A nanobody against the PpiC domain of Rickettsia felis, edit by edit

The target is a parvulin-like PPIase, PpiC domain, from Rickettsia felis. Enzymes of this family help proteins fold by switching the shape of the peptide bond before proline.

Target sequence: KEQIKVAHILVKSQKEANNIKTKLSKGGNFTKLAEESSLDKASASNGGVIGYILLNQPGQLVPEFEKKAFALKVNEVSTPVKTDFGWHIIKVLE

The binder is a nanobody, a single antibody domain that grips mainly with three loops, CDR1 to CDR3.

Starting binder sequence: QVQLQESGGGLVQAGGSLRLSCAASGSILSDSIVGWYRQAPGKQREFVAISRGGETKYAGSVKGRFTISRDNAKNTVYLQMNSLEPEDTAVYYCNVKDVVWGYWGQGTQVTVSA

Co-folded model of the target and the binder:
């Protein structure tokens, strides 16, 4: 059973998500960007950290988020992921 | 996190009504997306109704006959189903989405006889 620790930054548009990805590619701080920019208030003040998640646990994660998150390597930052809540930039922490 | 339990299904004659309930073990936030989906034997699960922030959407096949609602004080989502047709026969599933989290109930069987 695979378990990862993840964080994310939620923004309202693909353009904003691309901007976040670009800043991260240039050495930007994921924690600060999440605090400053993320629309997910539950995680934003904690650097975007969602916590530990388990693969294939029924009813835990929306499918598009889960699929992308579990395809990432540790410390890898995703391409933008669309959900019904906006656009996510995902990072696997552990 | 949130556990969902559907109830209110059963056997009903065409033209009848049923009210499905979906009880949540935790708070359903006002900006969560709540919905009902259904799956008939041999078919894929299909969208029935959703509600987000007071806005509602329905599948074309149920529009005007079904009404989704929620009671935040009771942490419960409802589906009022009127003018039921045999084609509405399916297992009905409650769904709640909260940002990255998606919760499903175990489903409740609705059977509409001719």
């Amino acid at each position: 059973k695979e378990q990862i620790k993840v964080a994310h930054i939620l923004v309202k548009s693909q353009k904003e998500a691309n901007n976040i990805k670009t800043k991260l590619s240039k050495g930007g701080n994921f924690t600060k960007l999440a605090e400053e920019s993320s629309l997910d208030k539950a995680s934003a003040s904690n650097g975007g950290v969602i916590g530990y998640i388990l693969l294939n646990q029924p009813g835990q994660l929306v499918p598009e988020f889960e699929k992308k998150a579990f395809a990432l390597k540790v410390n890898e930052v995703s391409t933008p992921v669309k959900t019904d809540f906006g656009w996510h930039i995902i990072k696997v922490l552990e | 996190q949130v556990q969902l339990q559907e109830s209110g299904g059963g056997l009903v004659q065409a033209g009848g009504s049923l009210r499905l309930s979906c009880a949540a073990s935790g708070s359903i936030l006002s900006d969560s997306i709540v919905g009902w989906y259904r799956q008939a034997p041999g078919k894929q699960r299909e969208f029935v109704a959703i509600s987000r922030g007071g806005e509602t959407k329905y599948a074309g096949s149920v529009k005007g006959r079904f009404t989704i609602s929620r009671d935040n004080a009771k942490n419960t989502v409802y589906l009022q189903m009127n003018s039921l047709e045999p084609e509405d026969t399916a297992v009905y599933y409650c769904n709640v989405k909260d940002v990255v989290w998606g919760y499903w109930g175990q489903g409740t069987q609705v059977t509409v006889s001719a």

Residues are numbered straight along each chain, not by an antibody scheme. No binding has been measured here: the structures and the outcomes alike are computed.

In the starting model, CDR3 does most of the work. Binder V100 and W101 lie over a greasy patch of the target that includes I50, I53, L61 and F65, while the backbones of V100 and G102 hydrogen-bond with those of target V62 and Q60. Binder K97 forms a salt bridge with target D84, and V99 rests against D40. From the side, I33 in CDR1 and R52 in CDR2 reach D84 and F85. Each candidate below changes the current lead, which at first is this design.

1. The first candidate is R52L/V99L, one edit in CDR2 and one in CDR3. It is strongly disfavored by the calculation, and the lead stays. In the lead, R52 hydrogen-bonds through its side chain to the backbone of target D84 and covers F85, while V99 touches D40. The candidate's model gives no reliable placement, so its new contacts can't be read. Leucine can't replace arginine's charge or hydrogen bonds, which may be part of the problem, but the two edits aren't separated.

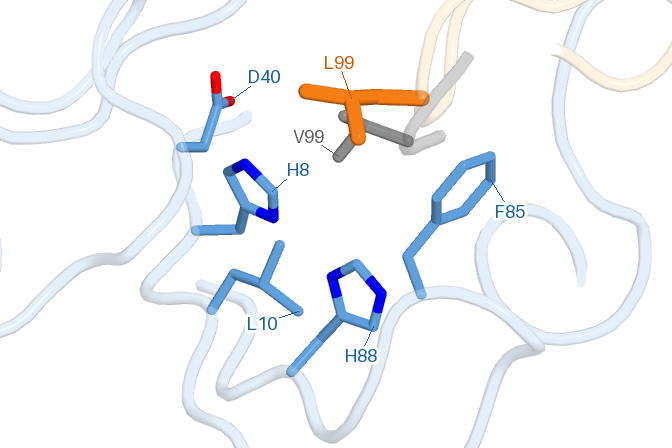
V99L near target residues D40 and F85, with the old side chain in gray, the new one in orange and the target in blue. Only one of the repeated predictions is pictured each time, with dashes for its possible hydrogen bonds; the text follows the consensus of the predictions, so the two can differ.

2. Next comes I33M/K97W/D98W/V100Y, with one edit in CDR1 and three in CDR3. The predicted effect is negative, and none of it is kept. K97 loses the charge that pairs with target D84, and V100, which sits snugly on I50, L61 and F65, becomes a much larger tyrosine. Bulk and lost charge are plausible causes, but the model is too unsure of the pose to show which edit matters.

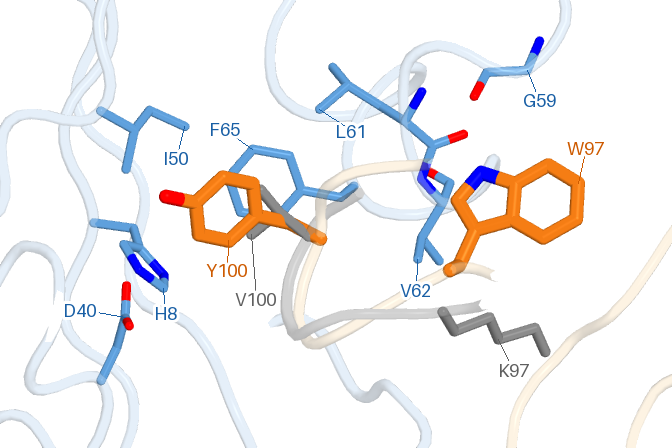
V100Y and K97W near target residues I50, L61, V62 and F65.

3. G102R changes a single CDR3 residue, from no side chain to a long, charged one. It is favored by the calculation and becomes the current lead. The backbone hydrogen bond with target Q60 survives. The new side chain adds a hydrogen bond to the backbone of L61 and lies along L61, V62 and P63. Glycine had nothing to offer there, so the added reach probably explains the gain.

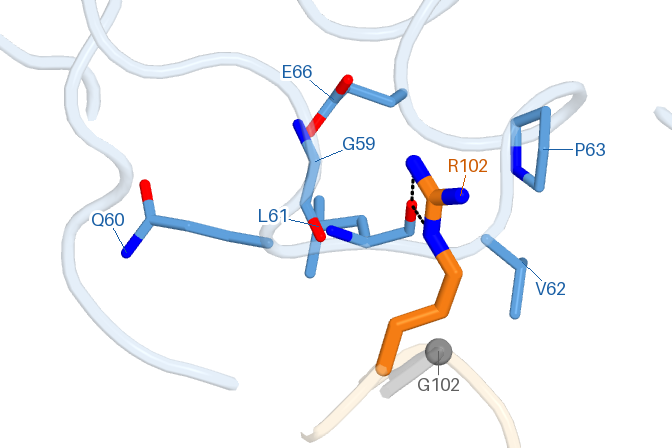
G102R beside target residues Q60, L61, V62 and P63.

4. I33V/R102K makes two conservative swaps, one in CDR1 and one in CDR3. The pair is predicted to be harmful, so I33 and R102 remain. The shorter V33 still meets target F85 but no longer D84. K102 keeps its positive charge and the backbone bond with Q60, yet loses the side-chain hydrogen bond to L61 and the contact with P63. Both edits give something up, and the model can't apportion the blame.

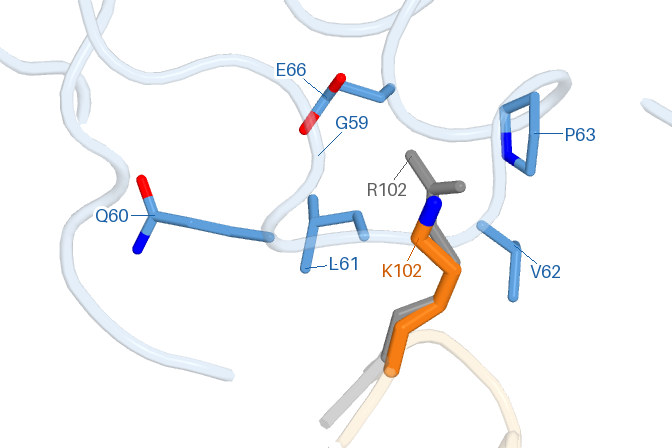
R102K beside target residues G59, Q60, L61 and V62.

5. D98W/V99T alters two neighbors in CDR3. This candidate is disfavored by the calculation, and the lead is unchanged. D98 hardly meets the target, at the edge of F85, whereas W98 swings onto A42. T99 still rests on D40, as V99 did. So a new aromatic contact doesn't bring a predicted gain, and the contacts alone don't say why.

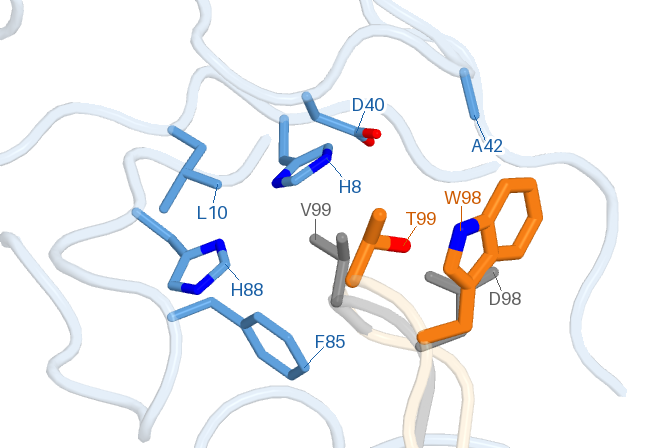
V99T and D98W near target residues D40, A42 and F85.

6. V100I/R102S pairs a slightly larger greasy residue with a much shorter polar one, both in CDR3. Together they are predicted to be harmless, with no real change either way, and the lead is kept. I100 repeats V100's contacts with target I50, L61 and F65. S102 keeps the backbone bond with Q60 but gives up most of the arginine's reach, leaving only V62 beneath it. The loss of those contacts costs little here, perhaps because the backbone bonds hold.

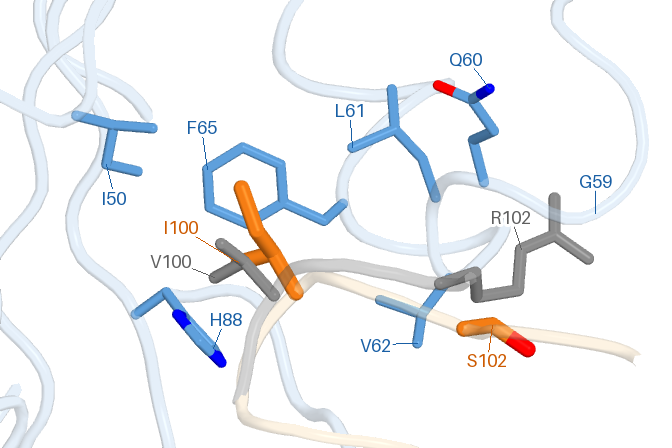
V100I and R102S near target residues I50, Q60, L61, V62 and F65.

7. D31L replaces a charged CDR1 residue with a greasy one. Its predicted effect is negative, and D31 stays. Both side chains sit at the fringe of the interface, with only a marginal approach to target F85, so lost contacts can't explain the result. One possibility is that a greasy side chain gains nothing where it finds no partner.

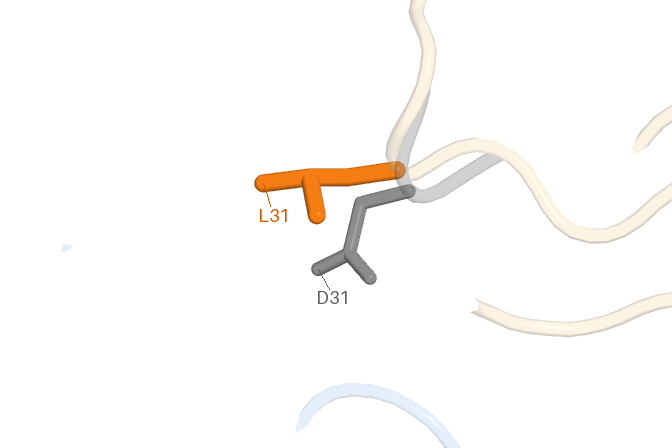
D31L, with no target residue close enough to be drawn.

8. D98Y/V100T makes two CDR3 edits, an acid to an aromatic and a greasy residue to a polar one of similar size. The pair is favored by the calculation, and both edits join the lead. Y98 touches target F85 no more than D98 did. T100 keeps its backbone bond with V62 and its place on I50 and F65, but trades L61 for H8. Threonine's polarity may suit the histidine, though the gain belongs to the pair.

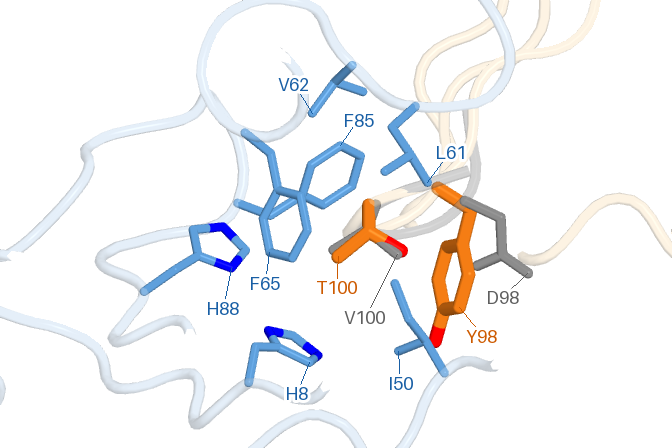
V100T and D98Y near target residues H8, I50, F65 and F85.

9. I33V/Y98V/V99R/R102H spreads four edits over CDR1 and CDR3. The candidate is predicted to be very harmful, and all four are dropped. In the lead, R102 hydrogen-bonds through its side chain to the backbones of target G59 and L61, which the shorter histidine may not reach. V99R puts a positive charge near D40, an attractive idea on paper. No dependable pose emerges, so the failure can't be traced to one edit.

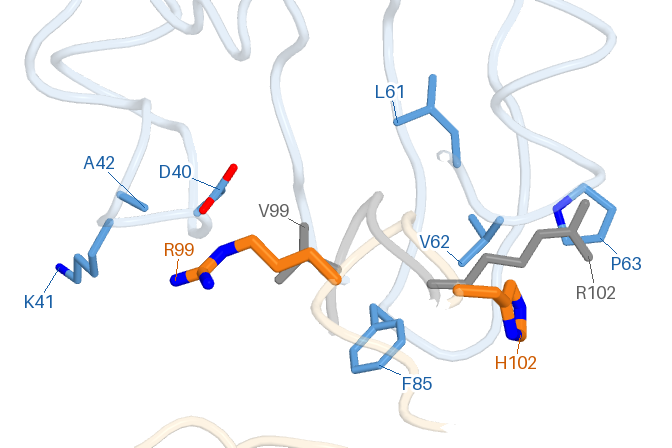
R102H and V99R laid onto the earlier design's pose, near target residues D40, L61, V62 and P63.

10. Y98K/R102S returns a charge to position 98 and shortens position 102, both in CDR3. The predicted effect is positive, and the lead now carries both. K98 stays at the margin of target F85. S102 loses the arginine's side-chain hydrogen bonds, yet keeps the backbone bond with Q60 and a contact with L61. Elsewhere, binder R52 now touches D84, while W101 lets go of Q60. The R52 contact, between opposite charges, may help offset the loss.

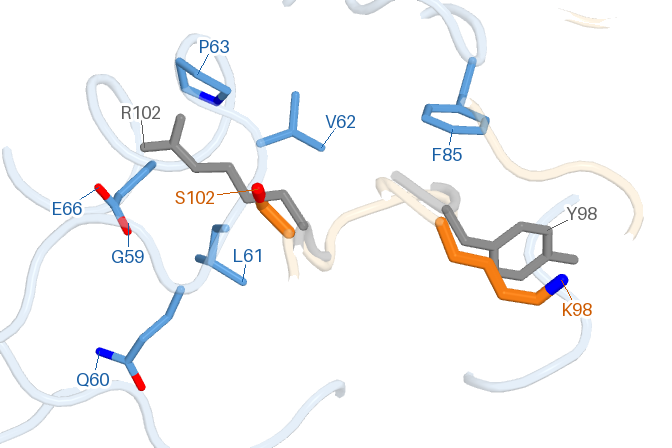
R102S and Y98K near target residues Q60, L61, V62 and F85.

11. V99E puts an acid in the middle of CDR3. This lone edit is heavily disfavored by the calculation, and V99 is retained. E99 still lies against target D40, just as the valine does, but now two negative charges face each other. Repulsion is the likely reason, since the contact itself is not lost.

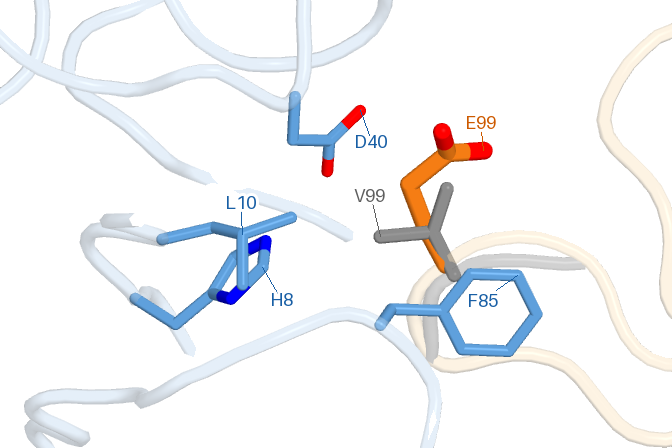
V99E facing target residue D40.

12. E55S/K57D/K97E/K98Y edits two residues in CDR2 and two in CDR3. The set is predicted to be helpful, and all four edits enter the lead. Positions 55 and 57 have no steady contact with the target before or after. E97 keeps K97's place on V62 and F85, although its negative charge now sits close to that of D84. Y98 remains marginal at F85. Like charges should not help, so the gain probably comes from elsewhere in the set, and the contacts don't show where.

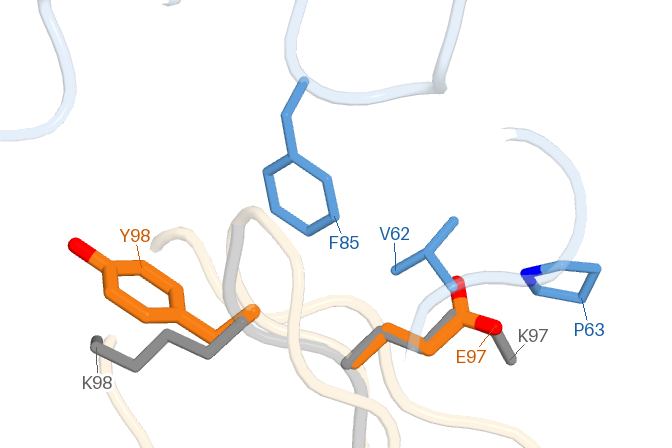
K97E and K98Y near target residues V62, P63 and F85.

13. T100L swaps polar for greasy at the heart of CDR3. On its own, it is predicted to be very harmful, so T100 stays. L100 keeps the backbone bond with target V62 and its hold on I50 and F65, but exchanges H8 for L61. Nearby, E97 loses F85 and S102 loses L61, while Y98 gains F85. The larger leucine may disturb its neighbors in the loop.

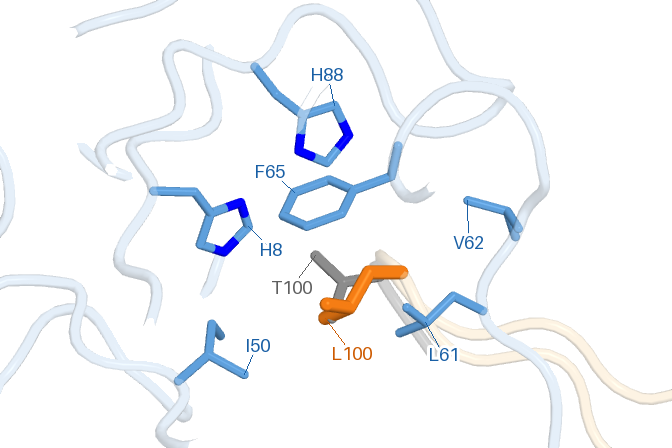
T100L near target residues H8, I50, L61, V62 and F65.

14. D31F/T100L combines an aromatic residue in CDR1 with that same leucine in CDR3. The outcome is again strongly negative in the calculation, and neither edit is adopted. D31 has almost no contact to lose, while T100 sits on H8, I50 and F65. Since T100L fares just as badly alone, it may account for much of this result. The pose is too uncertain to judge F31.

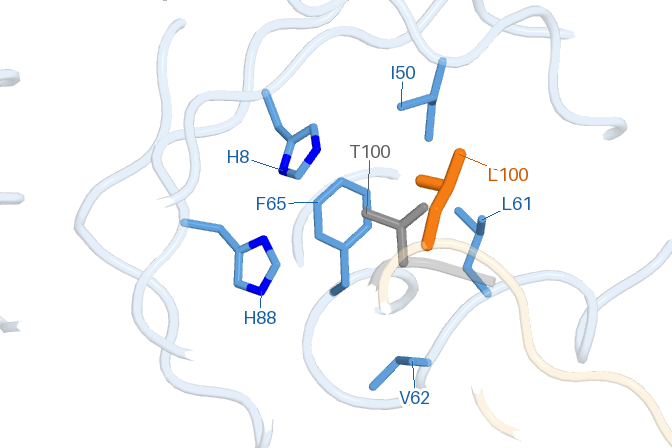
T100L laid onto the earlier design's pose, near target residues H8, I50, L61 and F65.

15. I33Y enlarges a greasy CDR1 residue into an aromatic one with a hydroxyl. It is disfavored by the calculation, and I33 holds its place. Y33 still covers target D84 and F85, and its side chain even adds a hydrogen bond to the backbone of D84. An extra bond evidently doesn't guarantee a better prediction; the tyrosine's bulk may cost more than the bond returns.

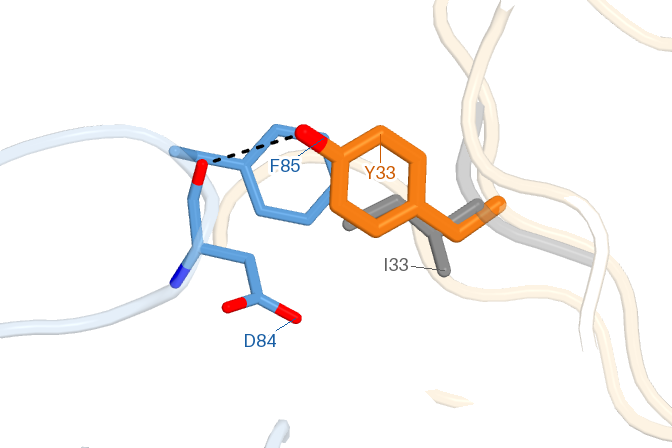
I33Y against target residues D84 and F85.

16. D31S trades the CDR1 acid for a small, neutral, polar residue. The edit is predicted to be neutral, and the lead keeps D31. Like the aspartate, S31 barely approaches target F85. With so little contact on either side, removing the charge seems to matter little.

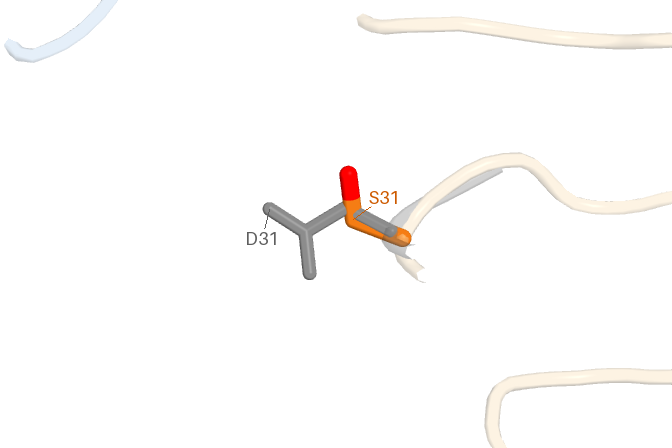
D31S, with no target residue close enough to be drawn.

The overall best is therefore the lead set by candidate 12. Relative to the start it carries E55S, K57D, K97E, D98Y, V100T and G102S, and it is predicted to be far better.

Final binder sequence: QVQLQESGGGLVQAGGSLRLSCAASGSILSDSIVGWYRQAPGKQREFVAISRGGSTDYAGSVKGRFTISRDNAKNTVYLQMNSLEPEDTAVYYCNVEYVTWSYWGQGTQVTVSA

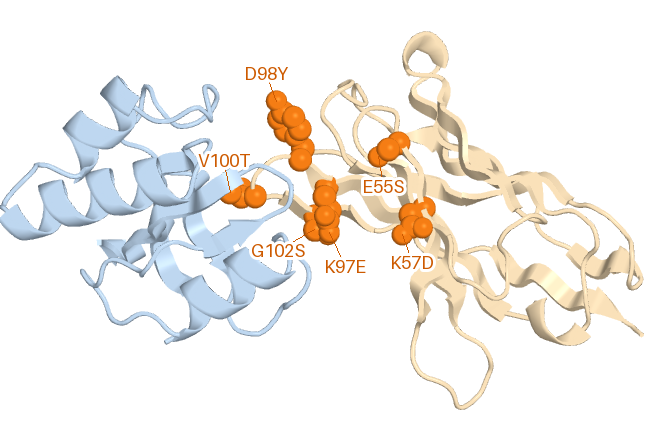
The whole final complex, with the target in pale blue, the binder in pale orange and the side chains that differ from the start as orange spheres.

What does this target want from a binder? The predictions favor a CDR3 that lies along target Q60, L61 and V62 through backbone hydrogen bonds, with W101, never edited here, over I50, I53 and L61. At position 100 they favor a compact side chain. Threonine is in the final design, and valine and isoleucine also appear in viable candidates, while leucine fails badly even alone. At 102, arginine beats glycine, yet serine later serves well in company with other edits, so a long side chain is not essential.

Around target D84 and F85, isoleucine is the best residue tried at 33, though only tyrosine was tested there alone. Arginine at 52 ends in a salt bridge with D84, and its one replacement, made alongside another edit, did badly. Next to D40, valine at 99 outlasts every alternative, and an acid is the clearest thing to avoid. At 31, a polar residue is preferred to leucine. Positions 55, 57, 97 and 98 changed only in groups, so their own preferences remain open.